# Antibody Fv variants against a Burkholderia FlgN family protein

Target, a FlgN family protein from Burkholderia: MTRKEAFSRMLAGLEADRSRCEELRGLLEQQFDAALRRDGSLLMAAGSAIRALVQALGTSHEARRQCARVLAAPKRPASMSELCALLRGAARDALTLEWQSFDALMCECRRLNQRNATVLMSQFEIVQRVLHGESDTYVHP

Starting Fv, with each chain numbered sequentially: VH: QVQLVQSGAEVKKPGASVKVSCKAFGYTFTDYSIHWVRQAPGQGLEWVGWISSEIGYANYAQKFQGRVTMTRDTSISTAYMELSRLRSDDTAVYYCARYDAPTRGLDIWGQGTMVTVSS VL: DIQMTQSPSSVSASVGDRVTIACRASESIGSYLNWYQQRPGKAPQLLIYAASNLQSGVPSRFSGSGSGTDFTLTINSLQPEDFATYYCQQTRRFRLTFGGGTKLEIK

Modelled complex:
């Protein structure tokens, strides 16, 4: 794989991942609404779709690491910021902008996921109390 | 001194191709990307695309996808733009310009190359 | 691609006047907007970058403002050498795009 091919794949992959994060954000909002309405069917559907997108993001991350190795050789940057700093001109700016846009959406998705986990835990805890009474220990799956 | 020098004017018939060169002087060619911008007579600026001098990656405006190819030769500090299947509305001055990362601007421009497409 | 719309397409003004040129982006571009000046028969020159920063050598009568989708170039105390066409350009995406231009004519 040439440096030109690695750059092209990395840039296209980040564009696709940004789109995946936009979809993921929407699904996390749907999951939140379903959790508040106690709609178990929608909760399961949203959870399944979220898992699929996270798996796709993970696969894309591994592909991006391979491209980064080719672009940075023989150097081994510890971060995308360090990788971008090795590039020059418009290539540096293009990759930096696409990475920053993707990273911002990932941070937003992590925040929404933590919010949803809190709500889902609260529902689980309340249901466990009603069905079995209060126990000494609560376990979060 | 820092400058970009382009090849001379071209007269072409519809259906032909044109290849414009842009030679860099006074700076390290691989440190800056080259952008191509055209301007039809009496009209505004139209961005055509850019090429990484270092990597050779090029990206084009949607309008030119499939008709434009940008290349470079780092050994002679020269960028090229080839536009194929020419038609009369491709008549324009074609500029190359150096991309300056701190400003994200085109800070050094070539003198322009007039390409005339006529029957 | 991000579309850039300039208004007006032309303006006539007198020496000493204050002139304002508007540029609108089809989506938010933050402050990633440049302005270029093109005098008749010449290549364009970078005038303002990042919406509001003057390029080296640009007179202080030029100023830029705005963020998001709406941007303005202002020329205070118009001079005869300011007769030119002005273009905005977004630099938010790596496929750059220009506005349609504003021709400034001296009365």

All structures and binding outcomes here were predicted by computation, and none was measured in an assay.

## The CDR-H2 and CDR-H1 loops

The first variant carried heavy p.Ile55Leu in CDR-H2, where isoleucine lay against target Arg3 and Lys4. In a word, predicted binding was better, and this variant became the template, the design on which further mutations were made.

Leucine kept the contact with target Arg3 and exchanged Lys4 for Phe7. The two side chains are the same size but branch at different points, so the gain probably came from shape, with leucine better placed to meet the aromatic ring.

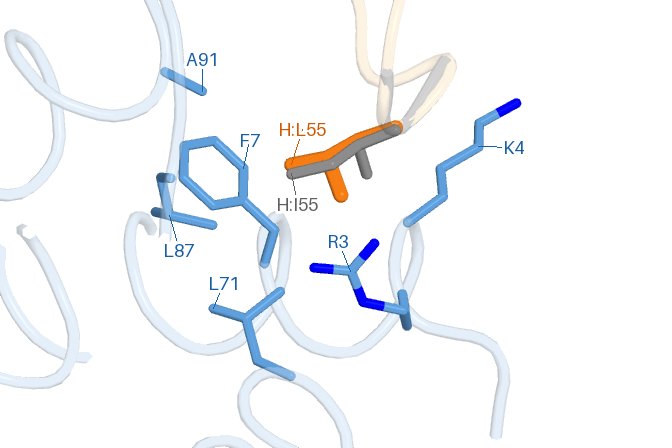
Heavy p.Ile55Leu, with the old side chain in gray, the new one in orange and target residues including Arg3, Lys4 and Phe7 in blue. Each close-up shows one of several predicted models, with close polar atoms joined by dashes; the text follows the consensus of the predictions, so the two can differ.

In the same loop, heavy p.Ser52Phe replaced a serine that only grazed target Ala91. The mutation yielded a binder predicted to grip the target far less firmly than the template did, and serine was retained.

The variant could not be placed on the target with confidence, so its contacts were unknown. A likely explanation is that serine occupied a tight space with no room for a phenyl ring.

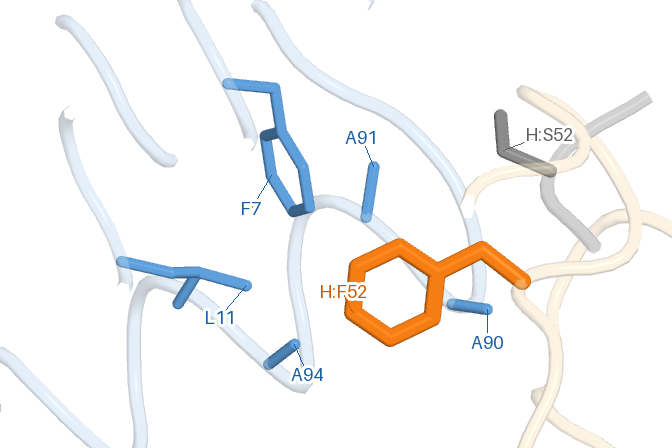
Heavy p.Ser52Phe, shown with target Phe7, Leu11, Ala90, Ala91 and Ala94.

Heavy p.Glu54Lys reversed the charge of a CDR-H2 residue that formed a salt bridge with target Arg3 and rested against Arg88. This variant's modelled grip was much looser than before, so the template kept glutamate.

No reliable arrangement of the complex emerged. Lysine would have removed the salt bridge and brought a positive charge close to the target's arginines, plausibly turning attraction into repulsion.

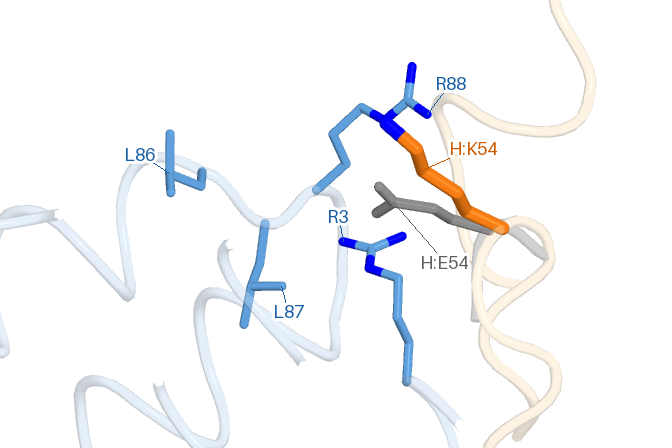
Heavy p.Glu54Lys, overlaid on the template's pose beside target Arg3, Leu86, Leu87 and Arg88.

In CDR-H1, heavy p.Thr30Ile changed a threonine that made only marginal contact with target Arg88. With this mutation introduced, the computed verdict for binding was improvement, and the variant became the new template.

Isoleucine settled against target Arg88, a loop residue. Arginine has a stretch of hydrocarbon beneath its charged tip, and a larger, nonpolar side chain may have covered this better than threonine could.

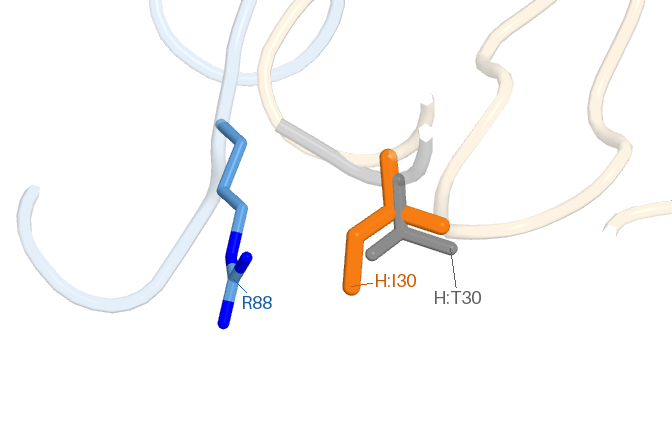
Heavy p.Thr30Ile, shown next to target Arg88.

Heavy p.Tyr57Phe removed the hydroxyl from a CDR-H2 tyrosine that lay across Phe7, Ser8 and Leu11 on a target helix. As far as predicted binding went, the mutation was severely detrimental, and it was not carried forward.

The binder no longer had a dependable position on the target. The hydroxyl may have supported the loop's shape or suited a partly exposed site, but tyrosine had shown no hydrogen bond to the target, and its contacts did not explain so large a loss.

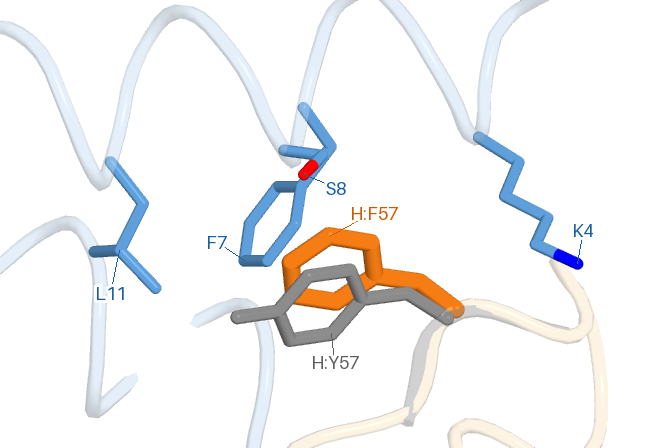
Heavy p.Tyr57Phe, superimposed on the template's pose with target Lys4, Phe7, Ser8 and Leu11.

## Light position 93 and small heavy-chain residues

Light p.Arg93Lys altered a CDR-L3 arginine that hydrogen-bonded to target Ser101 while sitting near the like charge of target Arg18. Once lysine was in place, the binder was predicted to bind about as before, and the template stayed unchanged.

Lysine merely brushed target Leu97. Elsewhere, heavy Arg104 lost contact with target Leu97, and light Phe94 with target Leu11 and Glu15. Relief from repulsion may have offset the missing hydrogen bond and packing, or these interactions may all have counted for little.

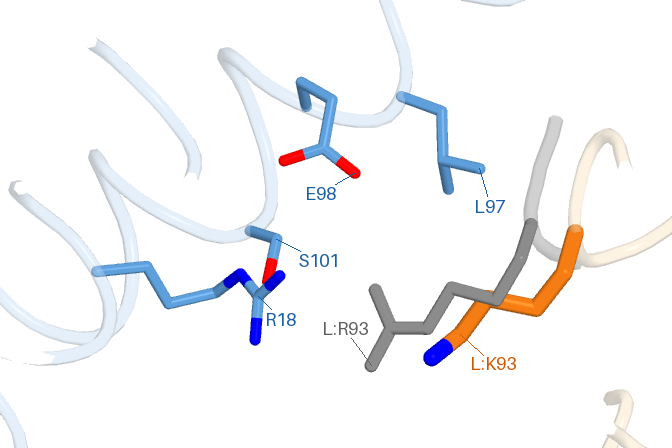
Light p.Arg93Lys, shown with target Arg18, Leu97, Glu98 and Ser101.

Heavy p.Gly56Met added a long side chain to CDR-H2, where glycine had scarcely reached target Lys4. Summed up briefly, the binding prediction was far worse, and glycine stayed.

There was no trustworthy model of the complex to inspect. Glycine permits backbone angles that other residues adopt poorly, so methionine could have distorted the turn between heavy Leu55 and Tyr57. It could also have crowded the target helix.

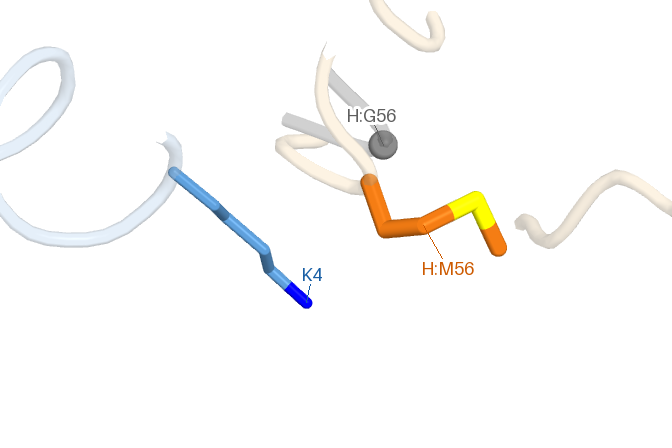
Heavy p.Gly56Met, placed on the template's pose near target Lys4.

Heavy p.Ser33Arg replaced a CDR-H1 serine that sat against target Ala90 and hydrogen-bonded to its backbone. The resulting binder was expected to hold the target much less firmly than the template did, and it was set aside.

How this variant would sit on the target remained uncertain. A hydrogen bond from serine to a backbone requires a close approach, and arginine was probably too long to fit there or to reproduce the bond.

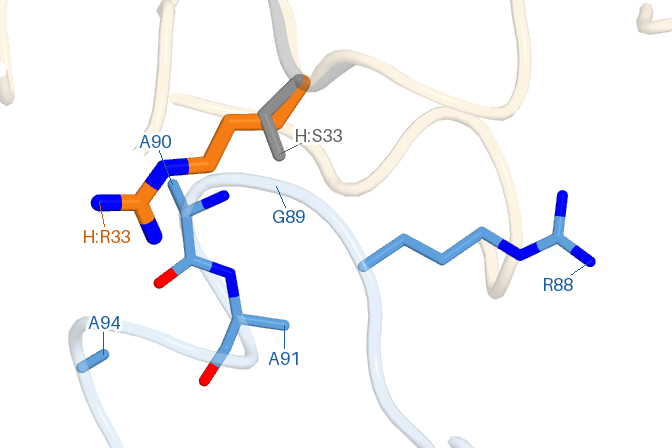
Heavy p.Ser33Arg, overlaid on the template's pose with target Arg88, Gly89, Ala90, Ala91 and Ala94.

Light p.Arg93Val put a short, uncharged residue in place of the CDR-L3 arginine that bonded to target Ser101 and lay near Arg18. The variant's predicted grip was neither appreciably tighter nor looser, so arginine remained in the template.

Like lysine, valine only skimmed target Leu97, and the same heavy Arg104 and light Phe94 contacts disappeared, although light Phe94 now reached target Asp93. Similar outcomes with arginine, lysine and valine suggested that this position made little net contribution, whether charged or not.

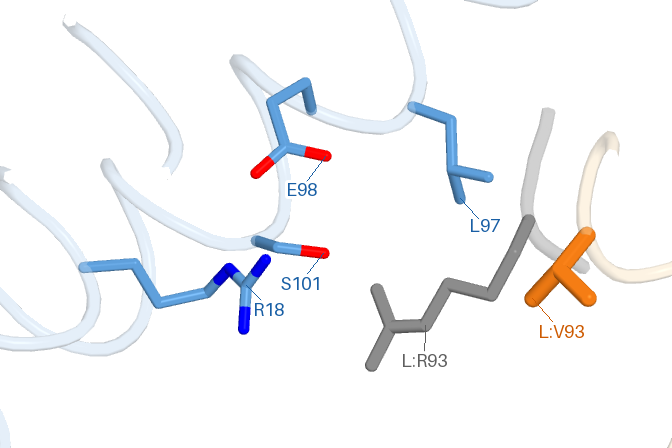
Light p.Arg93Val, shown with target Arg18, Leu97, Glu98 and Ser101.

## Packing residues in CDR-H3 and CDR-H2

Heavy p.Tyr99Val shortened a CDR-H3 residue that covered target Gly89, Ala90 and Asp93 and hydrogen-bonded to that aspartate. With valine introduced, the verdict for modelled binding was major impairment, and tyrosine was kept.

Valine reached only target Ala90, and the salt bridge that heavy Glu54 made with target Arg88 in the template was also lost. Tyrosine's broad ring and polar tip probably helped seat the target loop and adjoining helix, supporting contacts beyond its own.

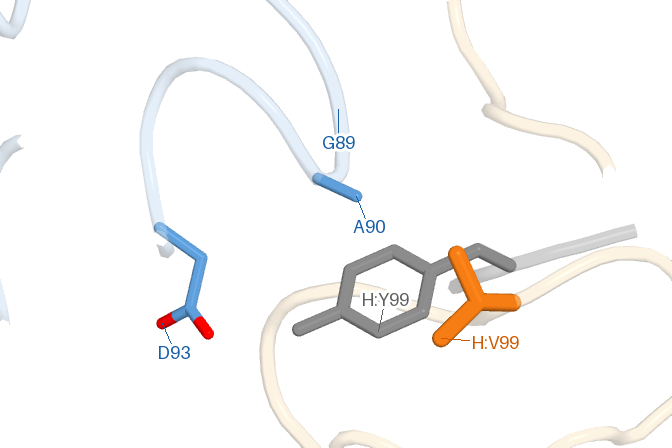
Heavy p.Tyr99Val, shown with target Gly89, Ala90 and Asp93.

Heavy p.Leu55Phe enlarged the CDR-H2 leucine that nestled against target Arg3 and Phe7. For computed binding, the mutation was strongly detrimental, and the template retained leucine.

No convincing binding position was found. Isoleucine, leucine and phenylalanine are all hydrophobic, so their differences pointed to size and shape: the site seemed to suit leucine's branched end and to lack space for a rigid ring.

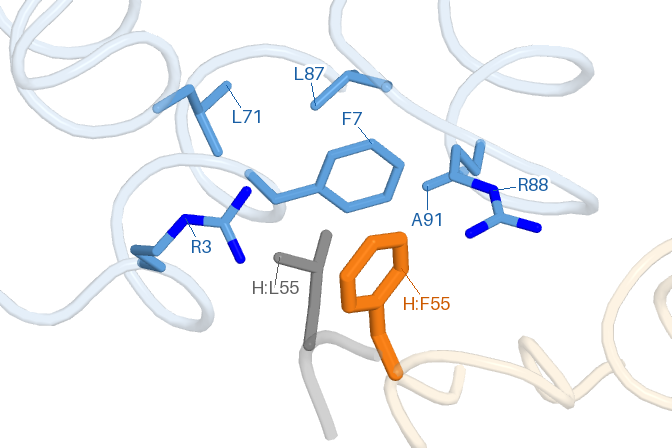
Heavy p.Leu55Phe, among target residues including Arg3, Phe7, Leu71 and Leu87.

## The CDR-L1 and CDR-L3 loops

Light p.Tyr32Phe took the hydroxyl off a CDR-L1 tyrosine that leaned on target Leu97. Once the change was made, the binder was expected to bind much as before, and the mutation was not adopted.

Phenylalanine made no consistent contact with the target, suggesting that the original contact was dispensable. The same substitution had been very costly at heavy position 57, so its effect depended on its surroundings.

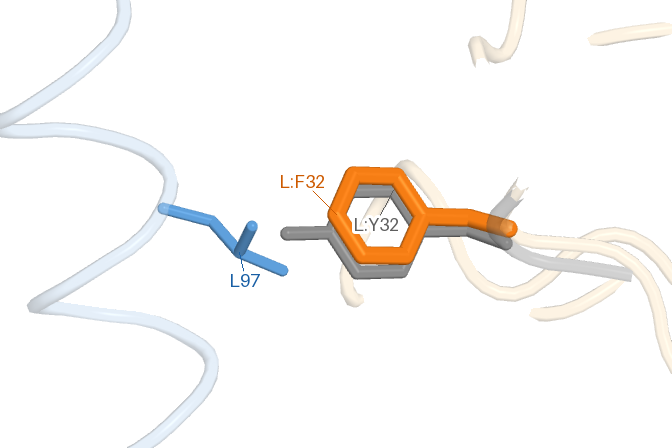
Light p.Tyr32Phe, shown beside target Leu97.

Light p.Phe94Val replaced a CDR-L3 ring that touched target Leu11, Glu15, Ala94 and Glu98. The word for its predicted binding was better, and this variant became the template.

Valine fitted against target Asp93 and Ala94. Its neighbour, light Arg93, lost its hydrogen bond to target Ser101 and was no longer close to target Arg18. The smaller residue may have suited the helix surface better and avoided pressing a nonpolar ring against glutamates. Reduced repulsion was unlikely to be the whole explanation, since replacing light Arg93 had brought no gain.

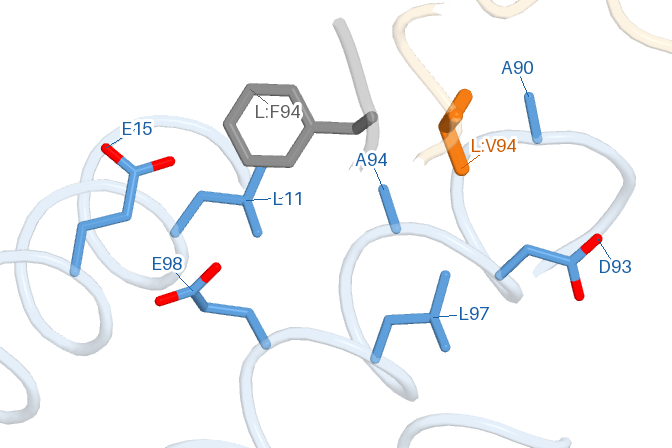
Light p.Phe94Val, with target residues including Leu11, Glu15, Asp93, Ala94 and Glu98.

Light p.Arg92Val removed a positive charge from CDR-L3, where arginine made only glancing contact with target Leu97. The variant's computed grip was about as tight as before, and the template was left as it stood.

Valine touched target Leu97 just as faintly. Neither side chain appeared to engage the target enough for its length or charge to matter.

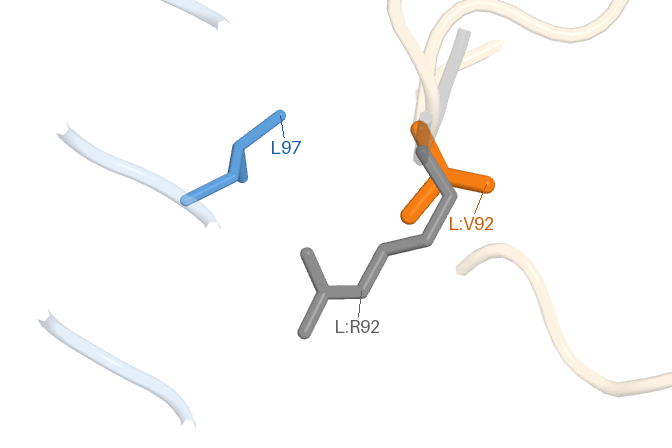
Light p.Arg92Val, shown near target Leu97.

## The whole interface

The best design combined heavy p.Ile55Leu, heavy p.Thr30Ile and light p.Phe94Val. Its predicted binding was far better than that of the starting Fv, although confidence in the modelled interface was only moderate.

Final Fv: VH: QVQLVQSGAEVKKPGASVKVSCKAFGYTFIDYSIHWVRQAPGQGLEWVGWISSELGYANYAQKFQGRVTMTRDTSISTAYMELSRLRSDDTAVYYCARYDAPTRGLDIWGQGTMVTVSS VL: DIQMTQSPSSVSASVGDRVTIACRASESIGSYLNWYQQRPGKAPQLLIYAASNLQSGVPSRFSGSGSGTDFTLTINSLQPEDFATYYCQQTRRVRLTFGGGTKLEIK

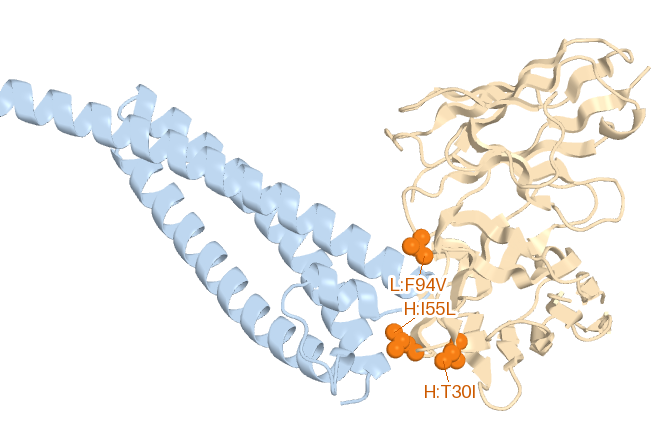
The whole final complex, with the target in pale blue, the binder in pale orange and the side chains of heavy Ile30, heavy Leu55 and light Val94 as orange spheres.

The predictions favored an interface carried mainly by the heavy chain, with acidic and nonpolar side chains around the target's arginines. In the final model, heavy Glu54 formed salt bridges with target Arg3 and Arg88 and a hydrogen bond to the Arg88 backbone. Heavy Asp31, which was never varied, also paired with target Arg88, while heavy Ile30 lay against it.

Around target Gly89 to Asp93, they favored a small hydrogen-bonding serine at heavy 33 and a tyrosine at heavy 99, alongside the untested heavy Trp50. Along the target's N-terminal helix, they preferred tyrosine, with its hydroxyl, at heavy 57 and leucine at heavy 55, which also reached target Leu71 in the final model. On the light chain, compact valine was preferred at 94, while positions 32, 92 and 93 tolerated the substitutions tried.

The changes to avoid, on these predictions, were added bulk at heavy 33, 52, 55 or 56, a positive charge at heavy 54, and trimming the tyrosine at heavy 57 or 99.